Mutations in a helical minibinder against a bacterial putative pre-16S rRNA nuclease

The target is a bacterial putative pre-16S rRNA nuclease: MLRFEALCVPRAMVVAAIDLGTRRIGLAVSDSEGRVVSPLAVVERRSLSADIEAVHRMLSARQVDRVIVGLPLNMDGGEGRMAILARNFANRLAEHTGIAVELQDERLSSFEARERVAELGGRRRGRKKRPLDALAAAVILETWFEKKRRALPRS

The starting design is a 69-residue minibinder: NVERLERELRNLKRLNRRQLRIAREQLEFAERRGDPVARYLREMYRDVRELLREDERDLEEYIERRRRQ

Predicted complex (target, then binder):
Amino acid sequence: MLRFEALCVPRAMVVAAIDLGTRRIGLAVSDSEGRVVSPLAVVERRSLSADIEAVHRMLSARQVDRVIVGLPLNMDGGEGRMAILARNFANRLAEHTGIAVELQDERLSSFEARERVAELGGRRRGRKKRPLDALAAAVILETWFEKKRRALPRS
Amino acid sequence: NVERLERELRNLKRLNRRQLRIAREQLEFAERRGDPVARYLREMYRDVRELLREDERDLEEYIERRRRQ
Repeated sequence: MLRFEALCVPRAMVVAAIDLGTRRIGLAVSDSEGRVVSPLAVVERRSLSADIEAVHRMLSARQVDRVIVGLPLNMDGGEGRMAILARNFANRLAEHTGIAVELQDERLSSFEARERVAELGGRRRGRKKRPLDALAAAVILETWFEKKRRALPRS
Repeated sequence: NVERLERELRNLKRLNRRQLRIAREQLEFAERRGDPVARYLREMYRDVRELLREDERDLEEYIERRRRQ
């Protein structure tokens, strides 16, 4: 038996991800081993303070240890309005909850495509899009776990 | 321009496939356990799949119209 290093990696860690939109917040959560990623909730935005409190309650109910907030950078790596809002939300959440909060680069996200589709014909589909926000958060979380696994030593 | 729109379509399709896979995995897990929530998840999966197909079609049609201009 050559390696105990994998046994020293924290395995009991519940991670959540947040997809911050202008009108809604999508949340997803992992199991304690990072094997299953599940959509958790969609929160309709009211105010920054109310949003932070609502998200905090959901994170606490699931005993979340770490939060990943999507950072929708422009394709050139610059920050537009939504990236600035996401960074501010992450800072305020960390201050309010004491939970470790991490930003994740989402330059190749479908934000622009989703905006375009909404403009083209999202009439009836608008009401049915709430599950998509939580699924987008789940993709953010899945990407984070994929990056985490690639960074682990193979030996 | 049209090249940018085509890139947006590819990104949308990639996200859609990932979202659908996650929704399907949730449904399959619930079905395997006999969880009553499976009925709800099945309907949600079908609704999401149809919605995403409509979104892709809308963007494809928009791109085609732009090519003709």

The site is mostly helical. One stretch of the target carries Ser110, Glu112, Ala113, Arg116 and Leu120, followed by the basic Arg125, Lys128 and Lys129. Another presents the nonpolar Leu132, Leu135 and Val139, then Glu142, beside a strand bearing Pro39. The binder lays two helices across this surface.

All structures and binding outcomes here come from a prediction model, and none has been measured. Each mutant is made from the best design so far, called the baseline, and compared with it.

What happens when the binder takes both Glu8 to Phe and Ile22 to Leu in its first helix? Glu8 forms a salt bridge with target Arg116, while Ile22 nestles among target Pro39, Leu135, Ala138, Val139 and Glu142. Predicted affinity is lower, and the model cannot place the binder with confidence. Either the lost charge pair or the reshaped nonpolar contact could be responsible.

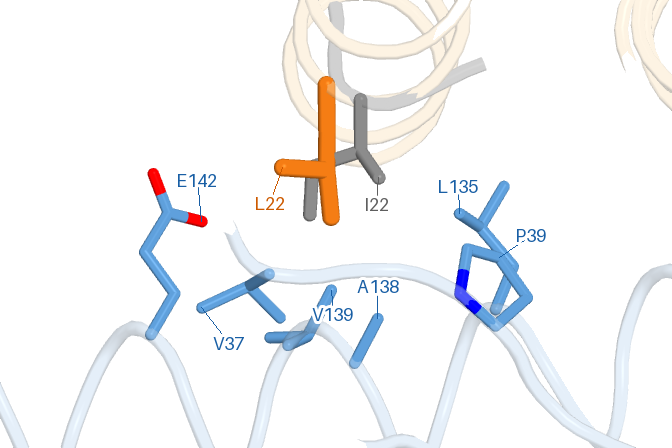
Binder Ile22 to Leu is shown near target Pro39, Leu135 and Val139, with the old side chain gray, the new one orange and target residues blue. These views use one predicted model apiece and draw its polar contacts as dashes; only those that persist from model to model count as bonds in the text.

How does Asn11 to Gly fare in the binder's first helix? Asn11 only grazes target Ser109 and Ser110. The mutant is far more likely to bind, by the model, and becomes the baseline. The Gly11 backbone hydrogen bonds to target Ser110. Glycine usually costs helix stability, but removing the side chain here probably lets the helix approach the target more closely.

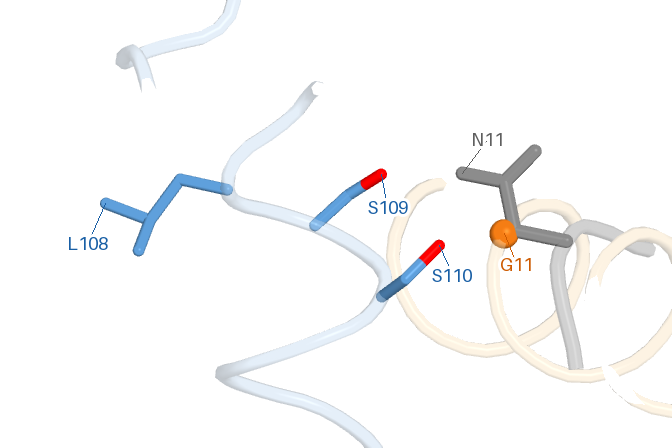
Binder Asn11 to Gly appears beside target Leu108, Ser109 and Ser110.

What follows from Phe29 to Arg with Tyr40 to Glu, one on each binder helix? Neither aromatic residue touches the target consistently. The pair is computed to be favorable and is carried forward. The binder shifts, Arg29 forms a salt bridge with target Glu142 despite nearby target Arg149, and Glu40 brushes target Pro39. The new charge pair may help, but neither mutation is tested alone.

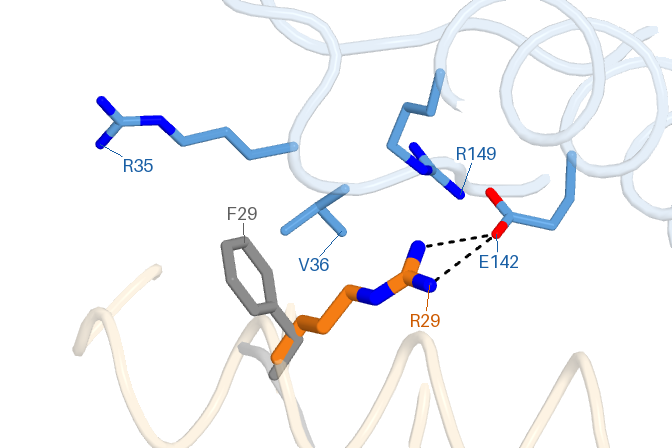
Binder Phe29 to Arg is drawn near target Glu142 and Arg149, with the old binder laid onto the new pose.

What does Met44 to Arg do in the binder's second helix? Met44 rests against target Pro39. The mutation is expected to reduce affinity greatly, and no reliable binding arrangement emerges. A charged group is probably costly to bury against the nonpolar proline ring.

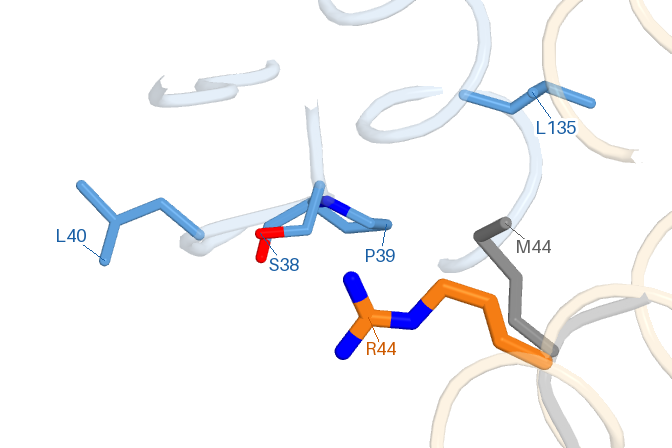
Binder Met44 to Arg is overlaid on the earlier pose, near target Ser38, Pro39 and Leu135.

Farther along that helix, how does binder Tyr62 to Val compare? Tyr62 lies against target Arg116 and Leu120. Predicted affinity is much lower. Val62 only skims target Leu120 and Gly121, and binder Leu5 also loses its contact with target Arg116. Valine appears too short to cover the surface that the ring spans.

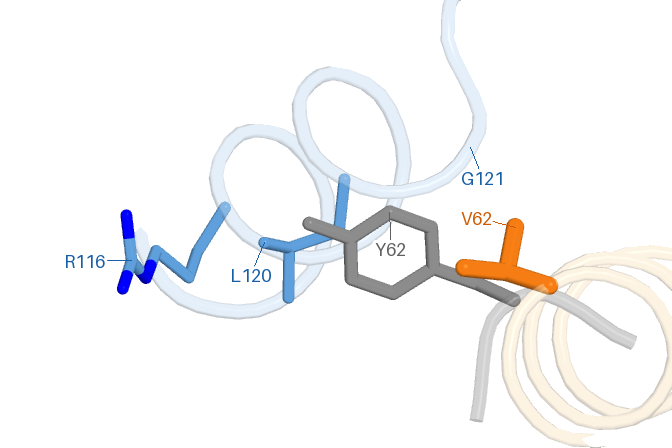
Binder Tyr62 to Val is shown with target Arg116, Leu120 and Gly121.

What is the effect of Leu59 to Ile, a turn earlier in the binder? Leu59 leans on target Arg116. The change is computed to be strongly unfavorable, leaving the binder's placement uncertain. The two side chains are the same size, but isoleucine branches next to the backbone, which may suit both the helix and this contact less well.

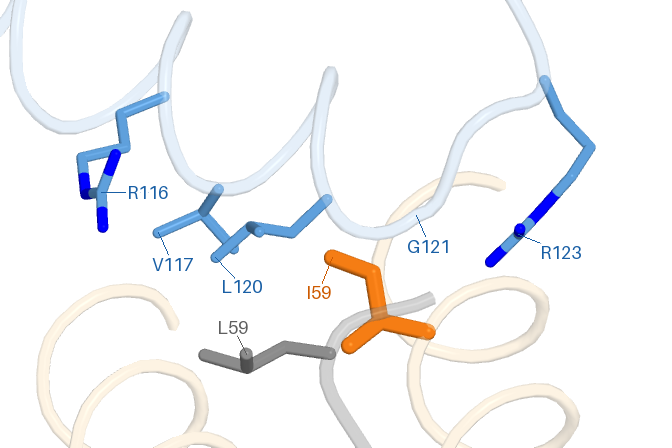
Binder Leu59 to Ile appears near target Arg116, Val117 and Leu120.

How does the binder respond to Gln26 to Ile together with Leu41 to Val? Gln26 hydrogen bonds to the target's Val37 backbone and Glu142, while Leu41 touches target Ser38. This mutant is less likely to bind, by the model. Ile26 meets target Val37, Ala138 and Glu142, and Val41 meets target Pro39. The new packing may not repay the lost hydrogen bonds, though either mutation could carry the cost.

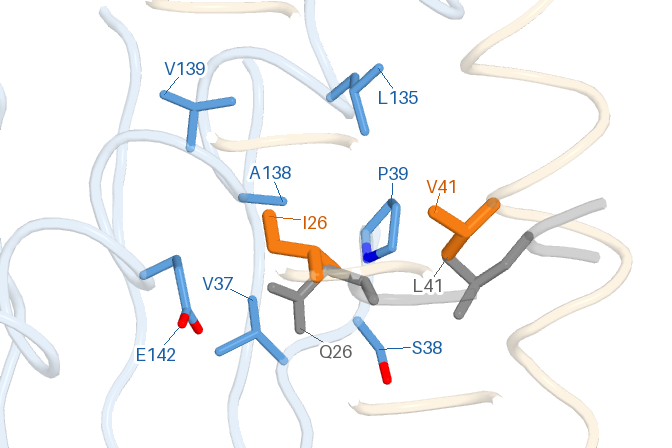
Binder Gln26 to Ile and Leu41 to Val are drawn with target Val37, Ser38, Pro39 and Glu142.

What comes of binder Glu8 to Asp, which keeps the charge? Glu8 pairs with target Arg116 while sitting near the like-charged target Glu112. Predicted affinity is far lower. Asp8 touches target Ala113 and remains near Glu112, but the salt bridge is gone, and binder Leu5 and Leu59 also lose Arg116. The shorter acid seems to keep the repulsion without reaching its partner.

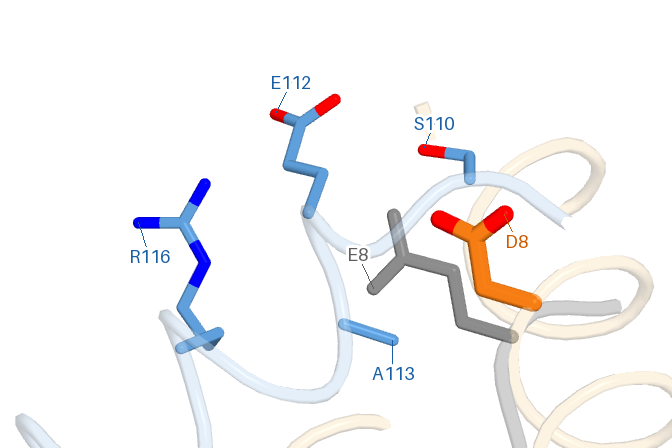
Binder Glu8 to Asp is shown beside target Glu112, Ala113 and Arg116.

And what of binder Glu8 to Leu? This removes the charge that lies near target Glu112 and pairs with target Arg116. It is expected to reduce affinity sharply, and the model finds no convincing fit. Any relief from repulsion apparently fails to offset placing a nonpolar group between two charged residues.

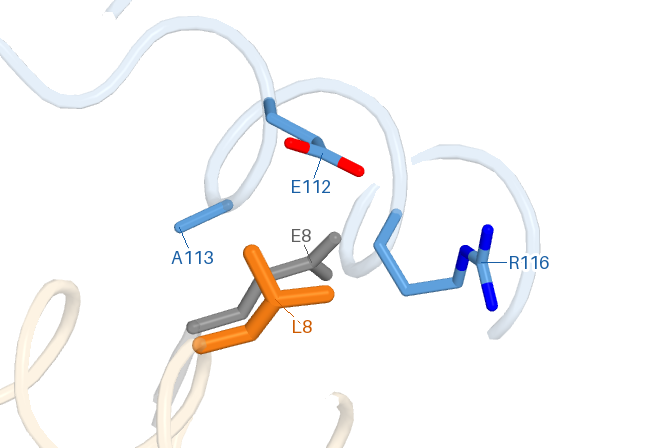
Binder Glu8 to Leu appears with target Glu112, Ala113 and Arg116.

How does binder Tyr62 to Leu turn out? The baseline's ring contacts both Arg116 and Leu120 on the target. By the model, the mutant is much less likely to bind. Leu62 keeps only Leu120, although binder Asn16 and Gln19 gain hydrogen bonds to target Arg114. Together with the valine result, this suggests that nonpolar character is not enough and that the ring's reach to Arg116 matters.

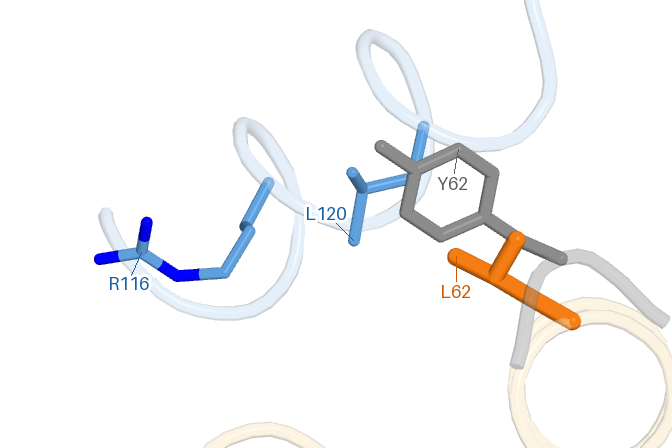
Binder Tyr62 to Leu is drawn next to target Arg116 and Leu120.

What happens with Glu8 to Gln plus Arg18 to Lys in the binder's first helix? Glu8 bridges to target Arg116, and Arg18 hydrogen bonds to target Thr143. The combination is computed to be unfavorable. The binder shifts, Gln8 hydrogen bonds to target Glu112 and Arg116, and Lys18 touches target Val139 in place of Thr143. Neutral hydrogen bonds may be worth less than the salt bridge, but the two mutations cannot be judged separately.

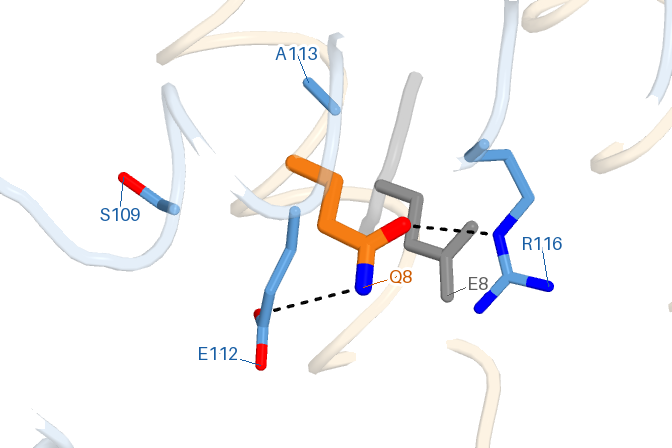
Binder Glu8 to Gln is shown among target Ser109, Glu112, Ala113 and Arg116.

What do binder Leu15 to Asn and Val48 to Phe do together? On the first helix, Leu15 contacts target Ser110 and Arg114, and on the second, Val48 sits against target Pro131, Leu132 and Leu135. Predicted affinity is much lower, with no dependable model of the complex. Asparagine may give up useful packing, phenylalanine may crowd a snug space, or both.

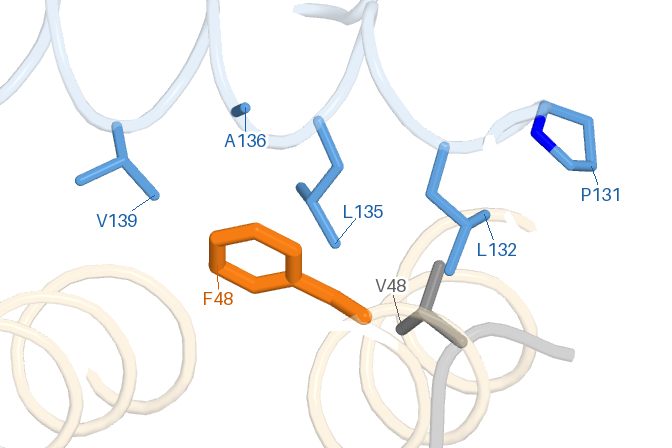
Binder Val48 to Phe appears near target Pro131, Leu132 and Leu135.

How does the pairing of Ala30 to Leu and Glu54 to Trp fare? Binder Ala30 touches Val36 in a target loop, and binder Glu54 forms a salt bridge with target Lys128. The mutant is computed to be highly unfavorable, and its position on the target is unresolved. Added bulk at either site could interfere, as could losing an acid beside the target's basic stretch.

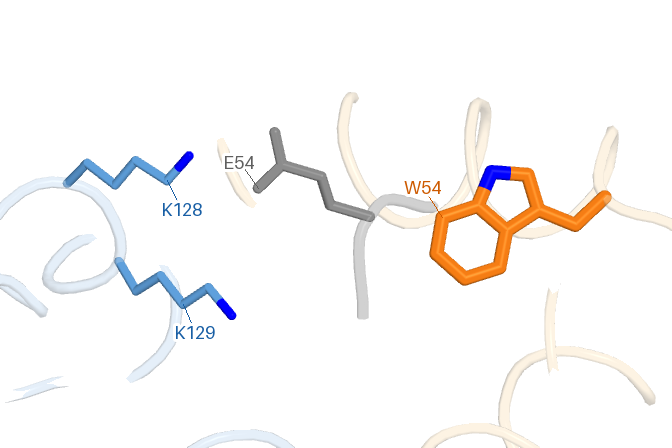
Binder Glu54 to Trp is overlaid on the earlier pose, beside target Lys128 and Lys129.

What results from Gln19 to Met, midway along the binder's first helix? Gln19 lies against target Leu135 and Val139. The mutation is expected to enhance affinity and joins the baseline. Met19 contacts target Leu135 and Ala136, and the binder shifts so that its Leu15 and Arg18 reach target Val139, with Arg18 also pairing with target Glu142. A flexible nonpolar chain probably suits this hydrophobic patch better than an amide does.

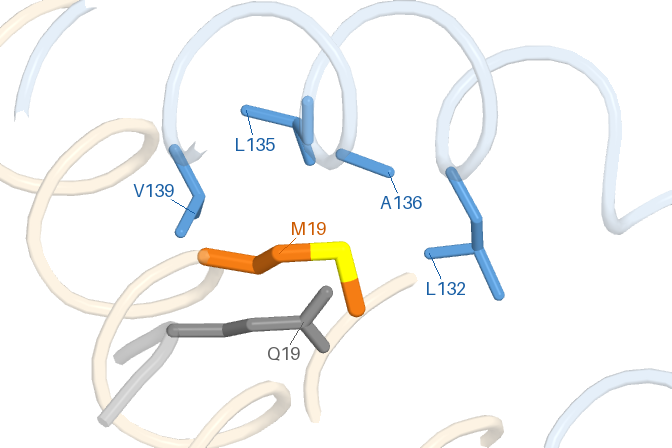
Binder Gln19 to Met is drawn with target Leu132, Leu135, Ala136 and Val139.

What does binder Gln26 to Asn change? In the shifted baseline, Gln26 rests on target Pro39. The model makes this mutant far less likely to bind. Asn26 leaves Pro39 and hydrogen bonds to the target's Val37 backbone and Ser38, while the distant binder Asp58 loses target Leu120. These contacts do not readily explain so large a drop.

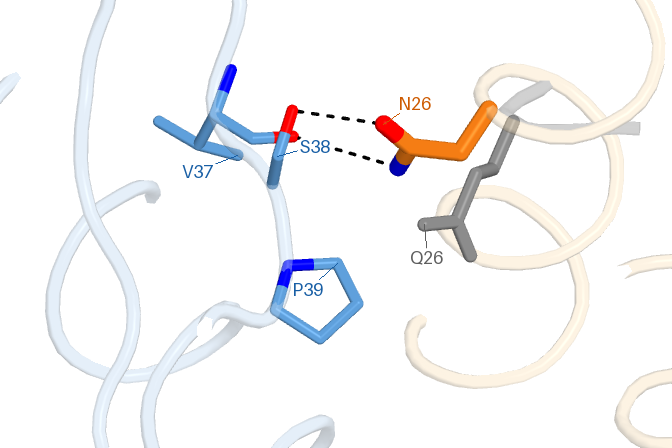
Binder Gln26 to Asn is shown beside target Val37, Ser38 and Pro39.

What is the effect of reversing a charge with binder Glu8 to Lys? Glu8 now touches target Glu112 and Ala113 and still pairs with target Arg116. Predicted affinity is lower. Lys8 forms a salt bridge with Glu112 but sits close to the like-charged Arg116, which loses its contact with binder Leu5. Of the two target charges, Arg116 seems the more valuable partner.

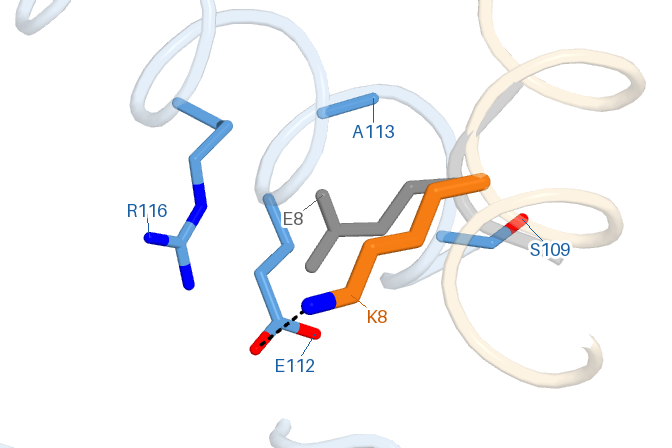
Binder Glu8 to Lys appears among target Ser109, Glu112, Ala113 and Arg116.

The best design overall carries Asn11 to Gly, Gln19 to Met, Phe29 to Arg and Tyr40 to Glu: NVERLERELRGLKRLNRRMLRIAREQLERAERRGDPVARELREMYRDVRELLREDERDLEEYIERRRRQ

Its predicted affinity is far higher than the starting design's, and its interface is modelled with confidence. Binder Arg29 now rests on target Val36, so its earlier salt bridge is not part of the final interface.

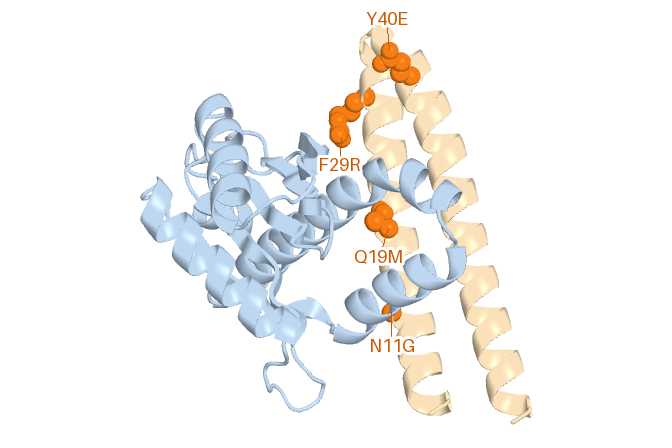
The final complex shows the target in pale blue and the binder in pale orange, with side chains that differ from the start as orange spheres.

Against this target, the predictions favor a closely fitted nonpolar center. Binder Leu15, Met19, Ile22, Val48 and Leu52 cover the target's surface from Leu132 to Val139, with binder Met44 on target Pro131. They also favor glycine at binder position 11, facing target Ser110, and glutamine at position 26, beside target Pro39.

Around target Arg116, the preferred binder residues are a glutamate at position 8, long enough to form the salt bridge, a leucine at 59 and a tyrosine at 62 that also reaches target Leu120. Complementary charges line the modelled edges, although their contributions are not isolated: binder Arg18 and Arg21 pair with target Glu142, and binder Glu54, Asp55 and Asp58 face target Arg125 and Lys129.

The predictions argue against shortening binder residues 8, 26 or 62, making position 8 nonpolar or positive, placing arginine at 44, or moving the side chain's branch point at 59. Even chemically conservative swaps can be computed as very costly here, so reach and shape deserve as much attention as charge and polarity.